Side-chain swaps in a minibinder against a Haematospirillum pyrophosphokinase

The target was 2-amino-4-hydroxy-6-hydroxymethyldihydropteridine pyrophosphokinase from Haematospirillum: MSVFVAFGANLTGPCGSPAQAFDAAIILLEQHGVPVTQRSSLWESAPVPRSEQPWYVNAVVQVDTDLPPRDLLNLLHRIESVMGRVRSEPNASRVIDLDLLAYHTYAVGEKGGEELRLPHPRLHERAFVLFPLQEIAPNWIHPVSGACIPDMMAALDPSQEIRCLAAQ

The starting binder had 82 residues: QRRLLLGGGRLSPEQKAEQLIDLYENIKADDDLDEEEREEITEFFYEALISVIKSYARQHGGEASAEFAEKYLRRFREVASQ

Folding the sequences together gives this model.
């Protein structure tokens, strides 16, 4: 059973360190009935599209939940909303982004206008998703394409710069 | 071993409670909150803090649990009244 959530935070964001923002998001998930069973390392990635903006810090968590996918997505939005109210500049105001990457083998392919799309329509194109996802779920198979993570990583645009932040 | 340990291996219950209250205090300082938003945010963080307190009580004696709850509920109420 595999439910995965992607975490992103601006490296130079206004609220403490990215590690503290990640821990806070995990606390809020767990204390609202969504236990986190695995968490990846933090990974630093270049902005997309490439710019002079600060790099992002990304991670993936696996959660164990009986919440329906839409209810889980609503909780993720609540966490984003409350954490996004931390004082910041307009364009760098978001403390974290939380995305629902996959919910078991569900395939919800609505495009344009639907917030719930599963698996996330772009996860296979993003180094900042695939690297942390491989860390915690190396045997995961994309339920629509049938691709394994190494094959999706081999197909990545090589211009995506990413590196694991040192564990401390 | 196939999975990473989370929460308990990284943060103590005290650290979880401290982070929740500090985050709540930062968010509550937003002057643009209306009353409905304020109530929703307060309820959201209160539920999380209660969950931490309950988890602590499952692992500790009654006196330690009562002291933990009193400390962090008092701090939460102080922030909520600002």
């Amino acid at each position: 059973m595999s439910v995965f959530v992607a975490f992103g935070a601006n490296l130079t964001g206004p609220c403490g360190s990215p590690a503290q923002a990640f821990d806070a998001a995990i606390i809020l998930l767990e204390q609202h009935g969504v236990p986190v069973t695995q968490r990846s390392s933090l990974w630093e990635s270049a902005p997309v599209p490439r710019s002079e903006q600060p790099w992002y810090v990304n991670a993936v968590v696996q959660v164990d939940t009986d919440l329906p996918p839409r209810d889980l997505l609503n909780l993720l939005h609540r966490i984003e909303s409350v954490m996004g109210r931390v004082r910041s500049e307009p364009n760098a105001s978001r403390v974290i982004d939380l995305d629902l990457l996959a919910y078991h083998t569900y395939a919800v392919g609505e495009k344009g206008g639907e917030e719930l799309r599963l698996p996330h329509p772009r996860l296979h194109e993003r180094a900042f998703v695939l690297f942390p996802l491989q860390e915690i779920a190396p045997n995961w198979i994309h339920p629509v394409s049938g691709a394994c993570i190494p094959d999706m990583m081999a197909a990545l645009d090589p211009s995506q710069e990413i590196r694991c932040l040192a564990a401390q | 071993q196939r999975r990473l340990l989370l929460g308990g291996g990284r943060l103590s219950p005290e650290q979880k409670a401290e982070q929740l209250i500090d985050l709540y205090e930062n968010i509550k300082a937003d002057d643009d909150l209306d009353e409905e938003e304020r109530e929703e945010i307060t309820e959201f963080f209160y539920e999380a803090l209660i969950s931490v307190i309950k988890s602590y009580a499952r692992q500790h004696g009654g006196e330690a649990s009562a002291e933990f709850a009193e400390k962090y509920l008092r701090r939460f109420r102080e922030v909520a009244s600002q």

The site lay mainly on two target helices, one carrying Ile27, Leu28, Gln31 and His32, the other Leu75, Arg78, Ile79, Val82, Met83 and Arg85. The binder met it with its first two helices and the loop between them. Every structure and binding outcome here came from prediction, and nothing was measured. Each candidate was made from, and compared with, the best design so far, called the reference.

The first candidate carried F44L and Y72N, and its predicted binding strength was far below that of the starting reference. Binder Phe44 had packed among target Leu28, His32, Leu75, Arg78, Ile79 and Val82. The smaller leucine lost Leu75, Arg78 and Ile79, and the binder shifted, suggesting an underfilled pocket. Position 72, in the third helix, had no steady target contact either way, although Y72N could have affected the fold.

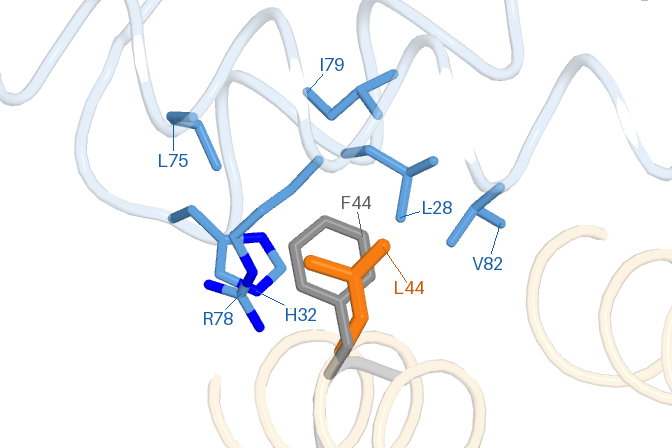
F44L among target Leu28, His32, Leu75, Arg78, Ile79 and Val82, with the old side chain gray, the new one orange and target residues blue. Dashes in these pictures mark polar contacts in a single prediction; only those that persist from model to model count as bonds in the text.

With L4E, D30L and F44I, predicted affinity was badly compromised. The complex could not be modelled with confidence, so the new contacts were unknown. Binder Leu4 had only grazed target Arg39, but Asp30 had formed a salt bridge with target Arg85, which leucine cannot do. Isoleucine at 44 also lacked the broad ring that had spanned the pocket.

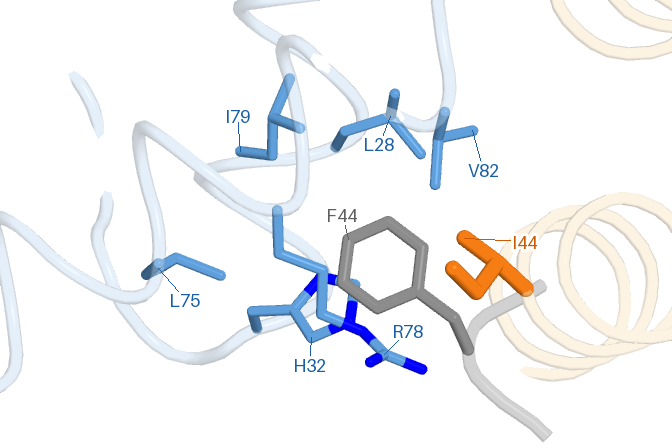
F44I beside target Leu28, His32, Leu75, Arg78, Ile79 and Val82.

F44Q with S51R was predicted to be strongly unfavorable for binding. No reliable placement of the binder emerged. Glutamine offered a polar amide to a largely hydrophobic pocket, while a long, charged arginine replaced the small second-helix serine that had hydrogen-bonded to target Gln31. Either swap could have been responsible.

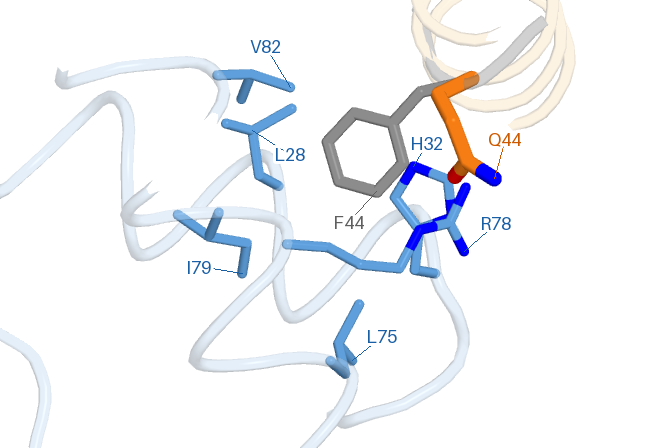
F44Q laid onto the earlier pose, with target Leu28, His32, Leu75, Arg78, Ile79 and Val82.

For L23V, L33T and A48V together, the bottom line was much poorer predicted binding. Position 23, in the first helix, traded target Met83 for Cys15 and Ala24, and Thr33 lost the packing that Leu33 had made on target Arg85. Val48 reached target Leu28 as well as Gln31. Despite some gains elsewhere, binder Phe44 lost target Leu75 and its backbone hydrogen bond to His32, and Phe45 lost Leu28. The bulkier valine at 48 may have wedged the second helix away.

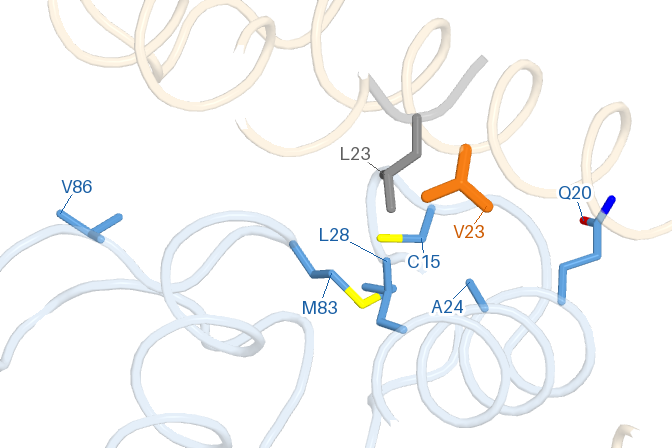
L23V with target Cys15, Gln20, Ala24, Leu28, Met83 and Val86.

Computed binding strength for the L23F and N26P candidate seemed level with the reference, which stayed in place. Binder Phe23 packed on target Cys15 and Ala24 instead of Met83, and Pro26 on Pro14 instead of Val86. This part of the first helix apparently had room for a ring and even tolerated proline, so leaving Met83 was not necessarily costly.

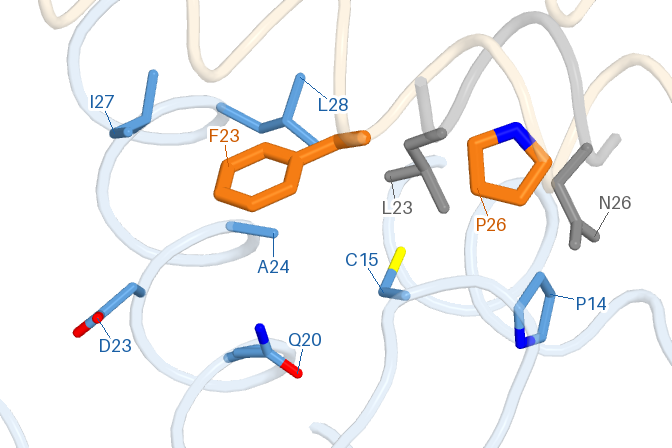
L23F and N26P with target Pro14, Cys15, Gln20, Asp23, Ala24, Ile27 and Leu28.

After Q1S and R3Y, predicted affinity improved, and this candidate became the reference. Both swaps lay in the binder's N-terminal tail. Arg3 had packed on target Gln38, whereas neither new residue held a steady contact. Elsewhere, binder Leu23 gained target Ala24, and Ser51 hydrogen-bonded to the backbone of Gln31. The helices may have settled better, but contacts at the swapped positions did not explain the gain.

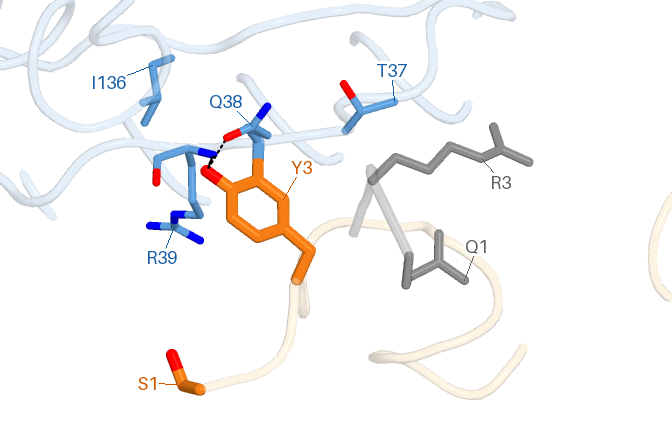
R3Y and Q1S, with the old binder laid onto the new pose, and target Thr37, Gln38, Arg39 and Ile136.

L20F with F44M was strongly unfavorable for modelled binding. The binder had no dependable position on the target. Its Leu20 had rested on target Ile27 and Gln31, where a ring might have been too bulky. Methionine kept position 44 hydrophobic, but its flexible chain may have filled the pocket less well than a rigid ring.

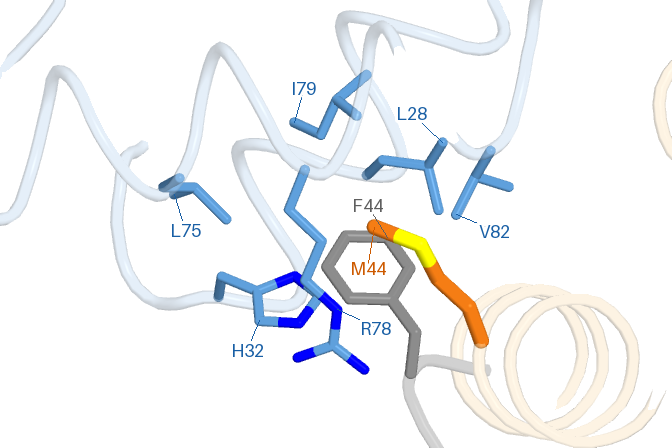
F44M among target Leu28, His32, Leu75, Arg78, Ile79 and Val82.

Y3M, L5E and E47K left predicted binding essentially unaffected and were not kept. Binder position 3 stayed off the target, Glu5 lost the leucine's contact with target Ile26, and Lys47 still packed on His32 but gave up the glutamate's salt bridge to Arg78. The binder shifted, its Asn26 gaining target Val86 and Arg87 and its Ile27 gaining Arg85. The salt bridge was therefore probably dispensable, or offset by these gains.

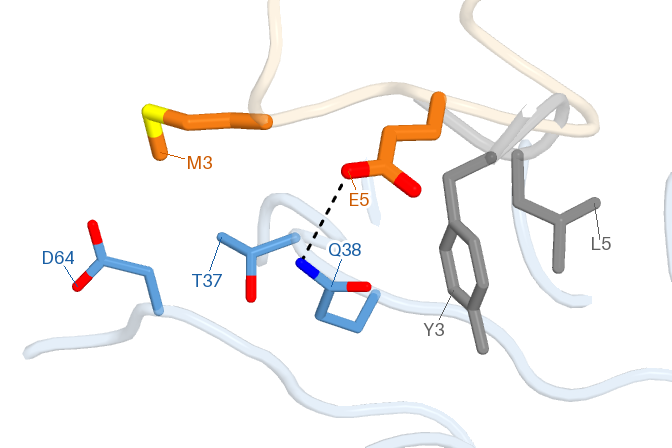
Y3M and L5E, with the old binder laid onto the new pose, and target Thr37, Gln38 and Asp64.

With L20M, F45L and S51I, expected binding strength fell far below the reference. The prediction gave no trustworthy arrangement. Binder Leu20 had packed on target Ile27 and Gln31, and Phe45 on Leu28 and Val82, so two swaps reshaped the hydrophobic face. The third removed the hydroxyl that had bonded to Gln31. Their effects could not be separated.

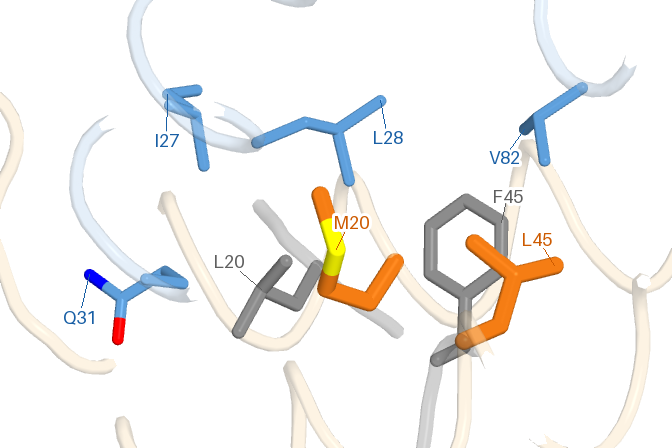
L20M and F45L with target Ile27, Leu28, Gln31 and Val82.

For Y3S, L6M and Q19V, predicted affinity improved, and all three were carried into a new reference. Binder Gln19 had packed on target Ile27, and valine covered both Ile27 and Ala24, a nonpolar patch suited to a compact hydrophobic group. In the tail, Ser3 made no steady contact and Met6 only brushed target Arg39. As the binder shifted, its Lys16 gained target Ile27, Leu20 gained Leu28 and Asn26 gained Val86. The Leu23 contact with Ala24, the Glu47 salt bridge and the Ser51 bond to the Gln31 backbone were lost. Better first-helix packing was a plausible cause, though Q19V was never tried alone.

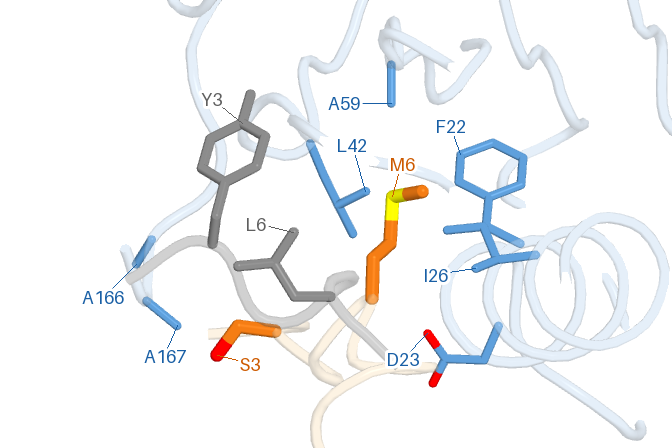
L6M and Y3S, with the old binder laid onto the new pose, and target Phe22, Asp23, Ile26, Leu42, Ala59, Ala166 and Ala167.

K16F, L20H and F45A together were predicted to be very unfavorable for binding. Where the binder would sit became uncertain. Its Lys16 and Leu20 had covered target Ile27, and Leu20 and Phe45 had shared Leu28. A polar histidine at 20 and the removal of the ring at 45 probably broke up this hydrophobic cover, whatever Phe16 contributed.

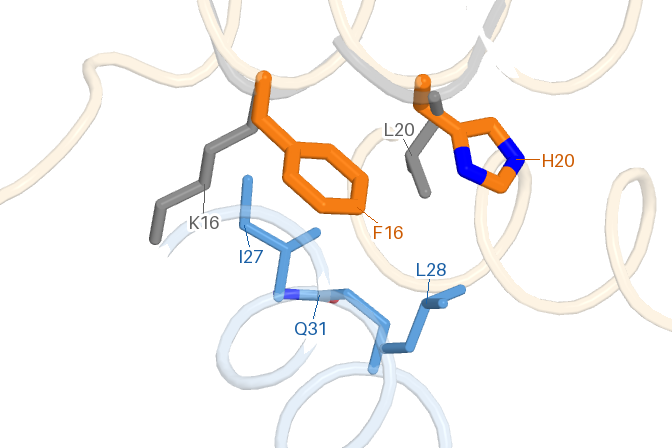
K16F and L20H laid onto the earlier pose, with target Ile27, Leu28 and Gln31.

The bottom line on G8R with A48S was much weaker computed binding. Arg8, in the tail, only skimmed target Arg39. Binder Ala48 had packed on target Gln31, while serine hydrogen-bonded to His32 instead. The binder moved, and its Phe44 lost target Leu75, as in the A48V candidate. A small nonpolar residue at 48 may help seat the ring, though both candidates carried other swaps.

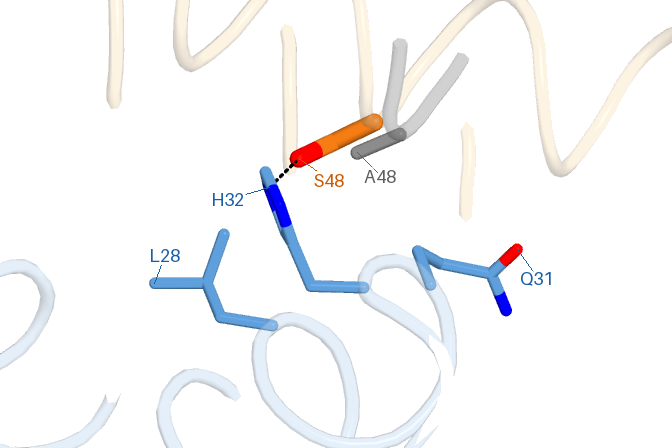
A48S with target Leu28, Gln31 and His32.

Predicted binding strength for S3D, L23I and D30A was far lower than for the reference. Binder position 3 stayed free, and Ile23 left target Met83 for Cys15, Gln20 and Ala24. Ala30 lost the salt bridge to target Arg85. In the shifted complex, binder Ile41 gained Val82, but Ile27 lost Arg85 and Asn26 lost its hydrogen bond to the Arg87 backbone. Since Phe23 had left Met83 without a net penalty, the loosened hold around Arg85 seemed the likelier cause, although isoleucine's branched shape may also have mattered.

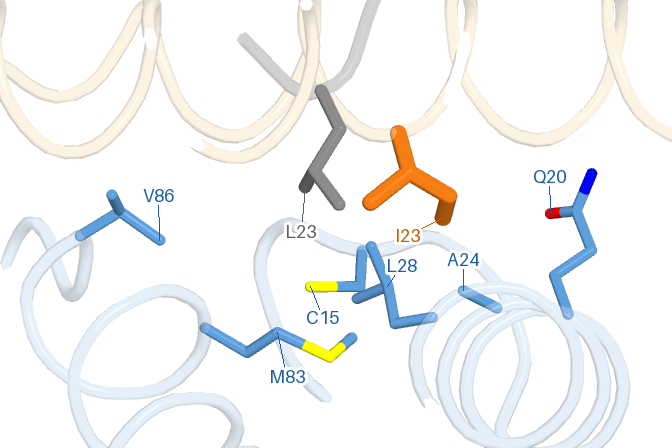
L23I with target Cys15, Gln20, Ala24, Leu28, Met83 and Val86.

With L4S, L5F and V19S, modelled affinity was severely compromised. Binder Ser4 made no steady contact, while Phe5 gained packing and a backbone hydrogen bond at target Arg39. Ser19, however, lost target Ala24 and scarcely reached Ile27. The binder shifted, and although Ser51 regained the Gln31 backbone, Lys16 lost Ile27 and Asn26 lost Val86 and Arg87. This fitted the idea that hydrophobic packing at 19 steadied the first helix.

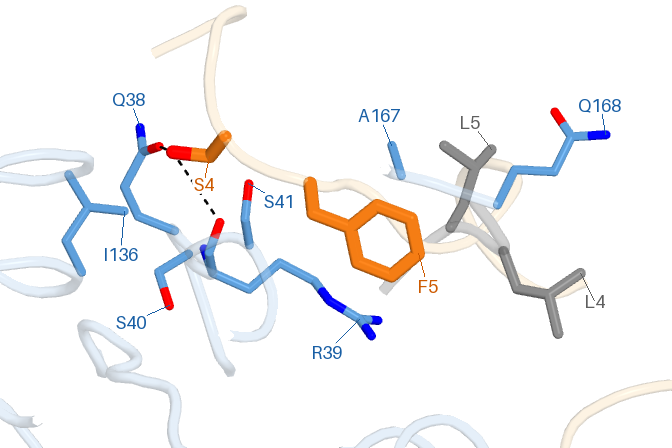
L5F and L4S, with the old binder laid onto the new pose, and target Gln38, Arg39, Ser40, Ser41, Ile136, Ala167 and Gln168.

E37A with F44G was highly unfavorable for predicted binding. Alanine removed the salt bridge from binder Glu37 to target Arg85. Glycine, which has no side chain and tends to destabilize helices, kept only a faint touch on target Val82. The binder adopted a different pose, probably because two anchors of its second helix had gone at once.

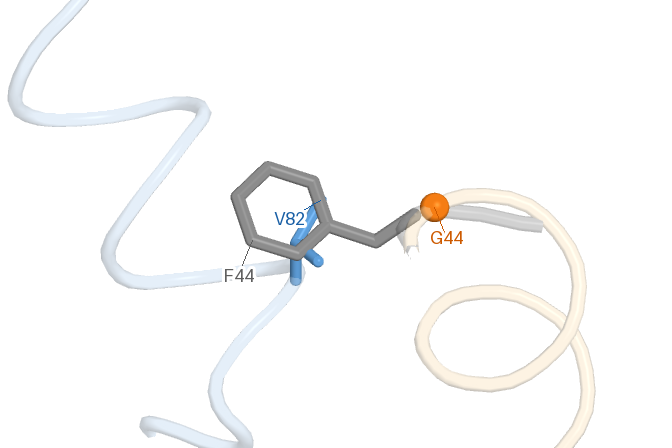
F44G, with the old binder laid onto the new pose, and target Val82.

R2A and L4R came out with predicted binding about unchanged, and the reference stood. Neither tail position had held a steady contact. Ala2 still had none, and Arg4 only grazed target Arg39 and Glu135. The binder shifted, but such glancing contacts apparently added little.

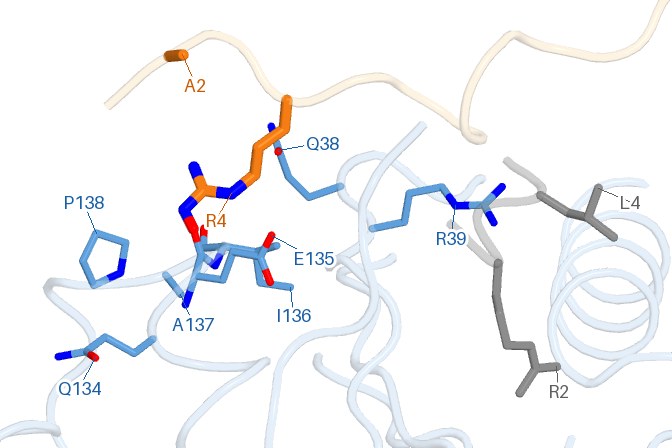
L4R and R2A, with the old binder laid onto the new pose, and target Gln38, Arg39, Gln134, Glu135, Ile136, Ala137 and Pro138.

Expected binding strength for M6L with I50E seemed level with the reference, and neither swap was kept. Binder Leu6 packed on target Leu42 and Gln168, away from the main site, where methionine had brushed Arg39. Position 50 lay in the second helix but had no steady target contact, which may explain why a charge was tolerated there.

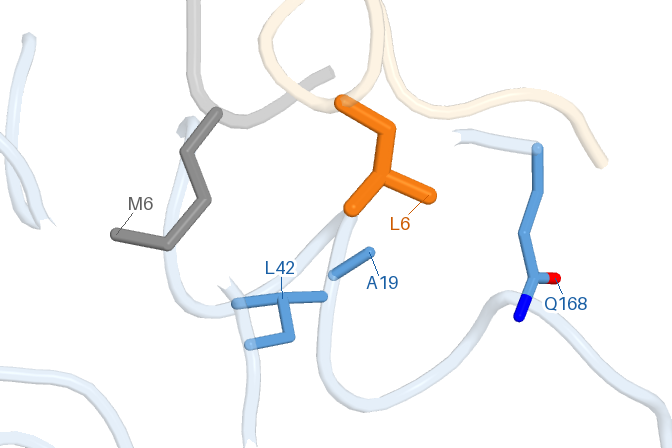
M6L, with the old binder laid onto the new pose, and target Ala19, Leu42 and Gln168.

The best design differed from the start by Q1S, R3S, L6M and Q19V, and was predicted to bind far better, with a confidently modelled interface: SRSLLMGGGRLSPEQKAEVLIDLYENIKADDDLDEEEREEITEFFYEALISVIKSYARQHGGEASAEFAEKYLRRFREVASQ

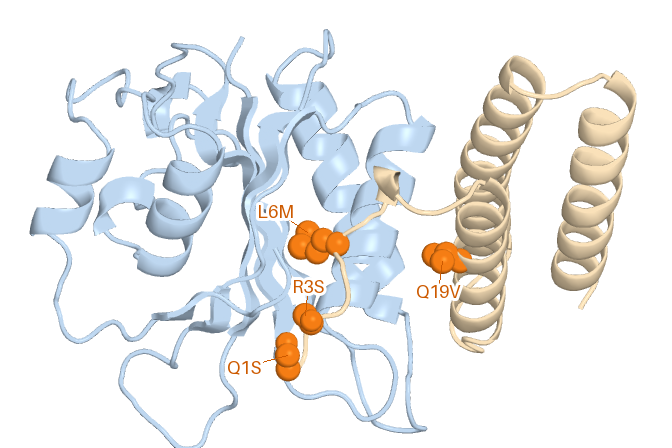
The whole final complex, with the target pale blue, the binder pale orange and side chains that differ from the start as orange spheres.

Because swaps always came in groups, the preferences at single positions remained inferences. Most consistently, the predictions favored phenylalanine at binder position 44, in the pocket formed by target Leu28, His32, Leu75, Arg78 and Val82. Every candidate that replaced it, whether with an aliphatic residue, glutamine or glycine, fared far worse. They also favored a continuous hydrophobic face beside it, with binder Phe45 on target Leu28 and Val82, and Leu20 and Val19 over target Ala24, Ile27 and Leu28.

At the edges, the predictions favored acidic residues at binder positions 30 and 37 to pair with target Arg85, supported by packing from binder Ile27 and Leu33, and small residues against target Gln31, namely Ala48 and the hydrogen-bonding Ser51. Binder positions 26, 47 and 50 and much of the tail tolerated change, and position 23 accepted leucine or phenylalanine. The changes to avoid were losing either ring at 44 or 45, placing polar groups at 19, 20 or 48, adding bulk at 48 or 51, and removing either acidic partner of target Arg85.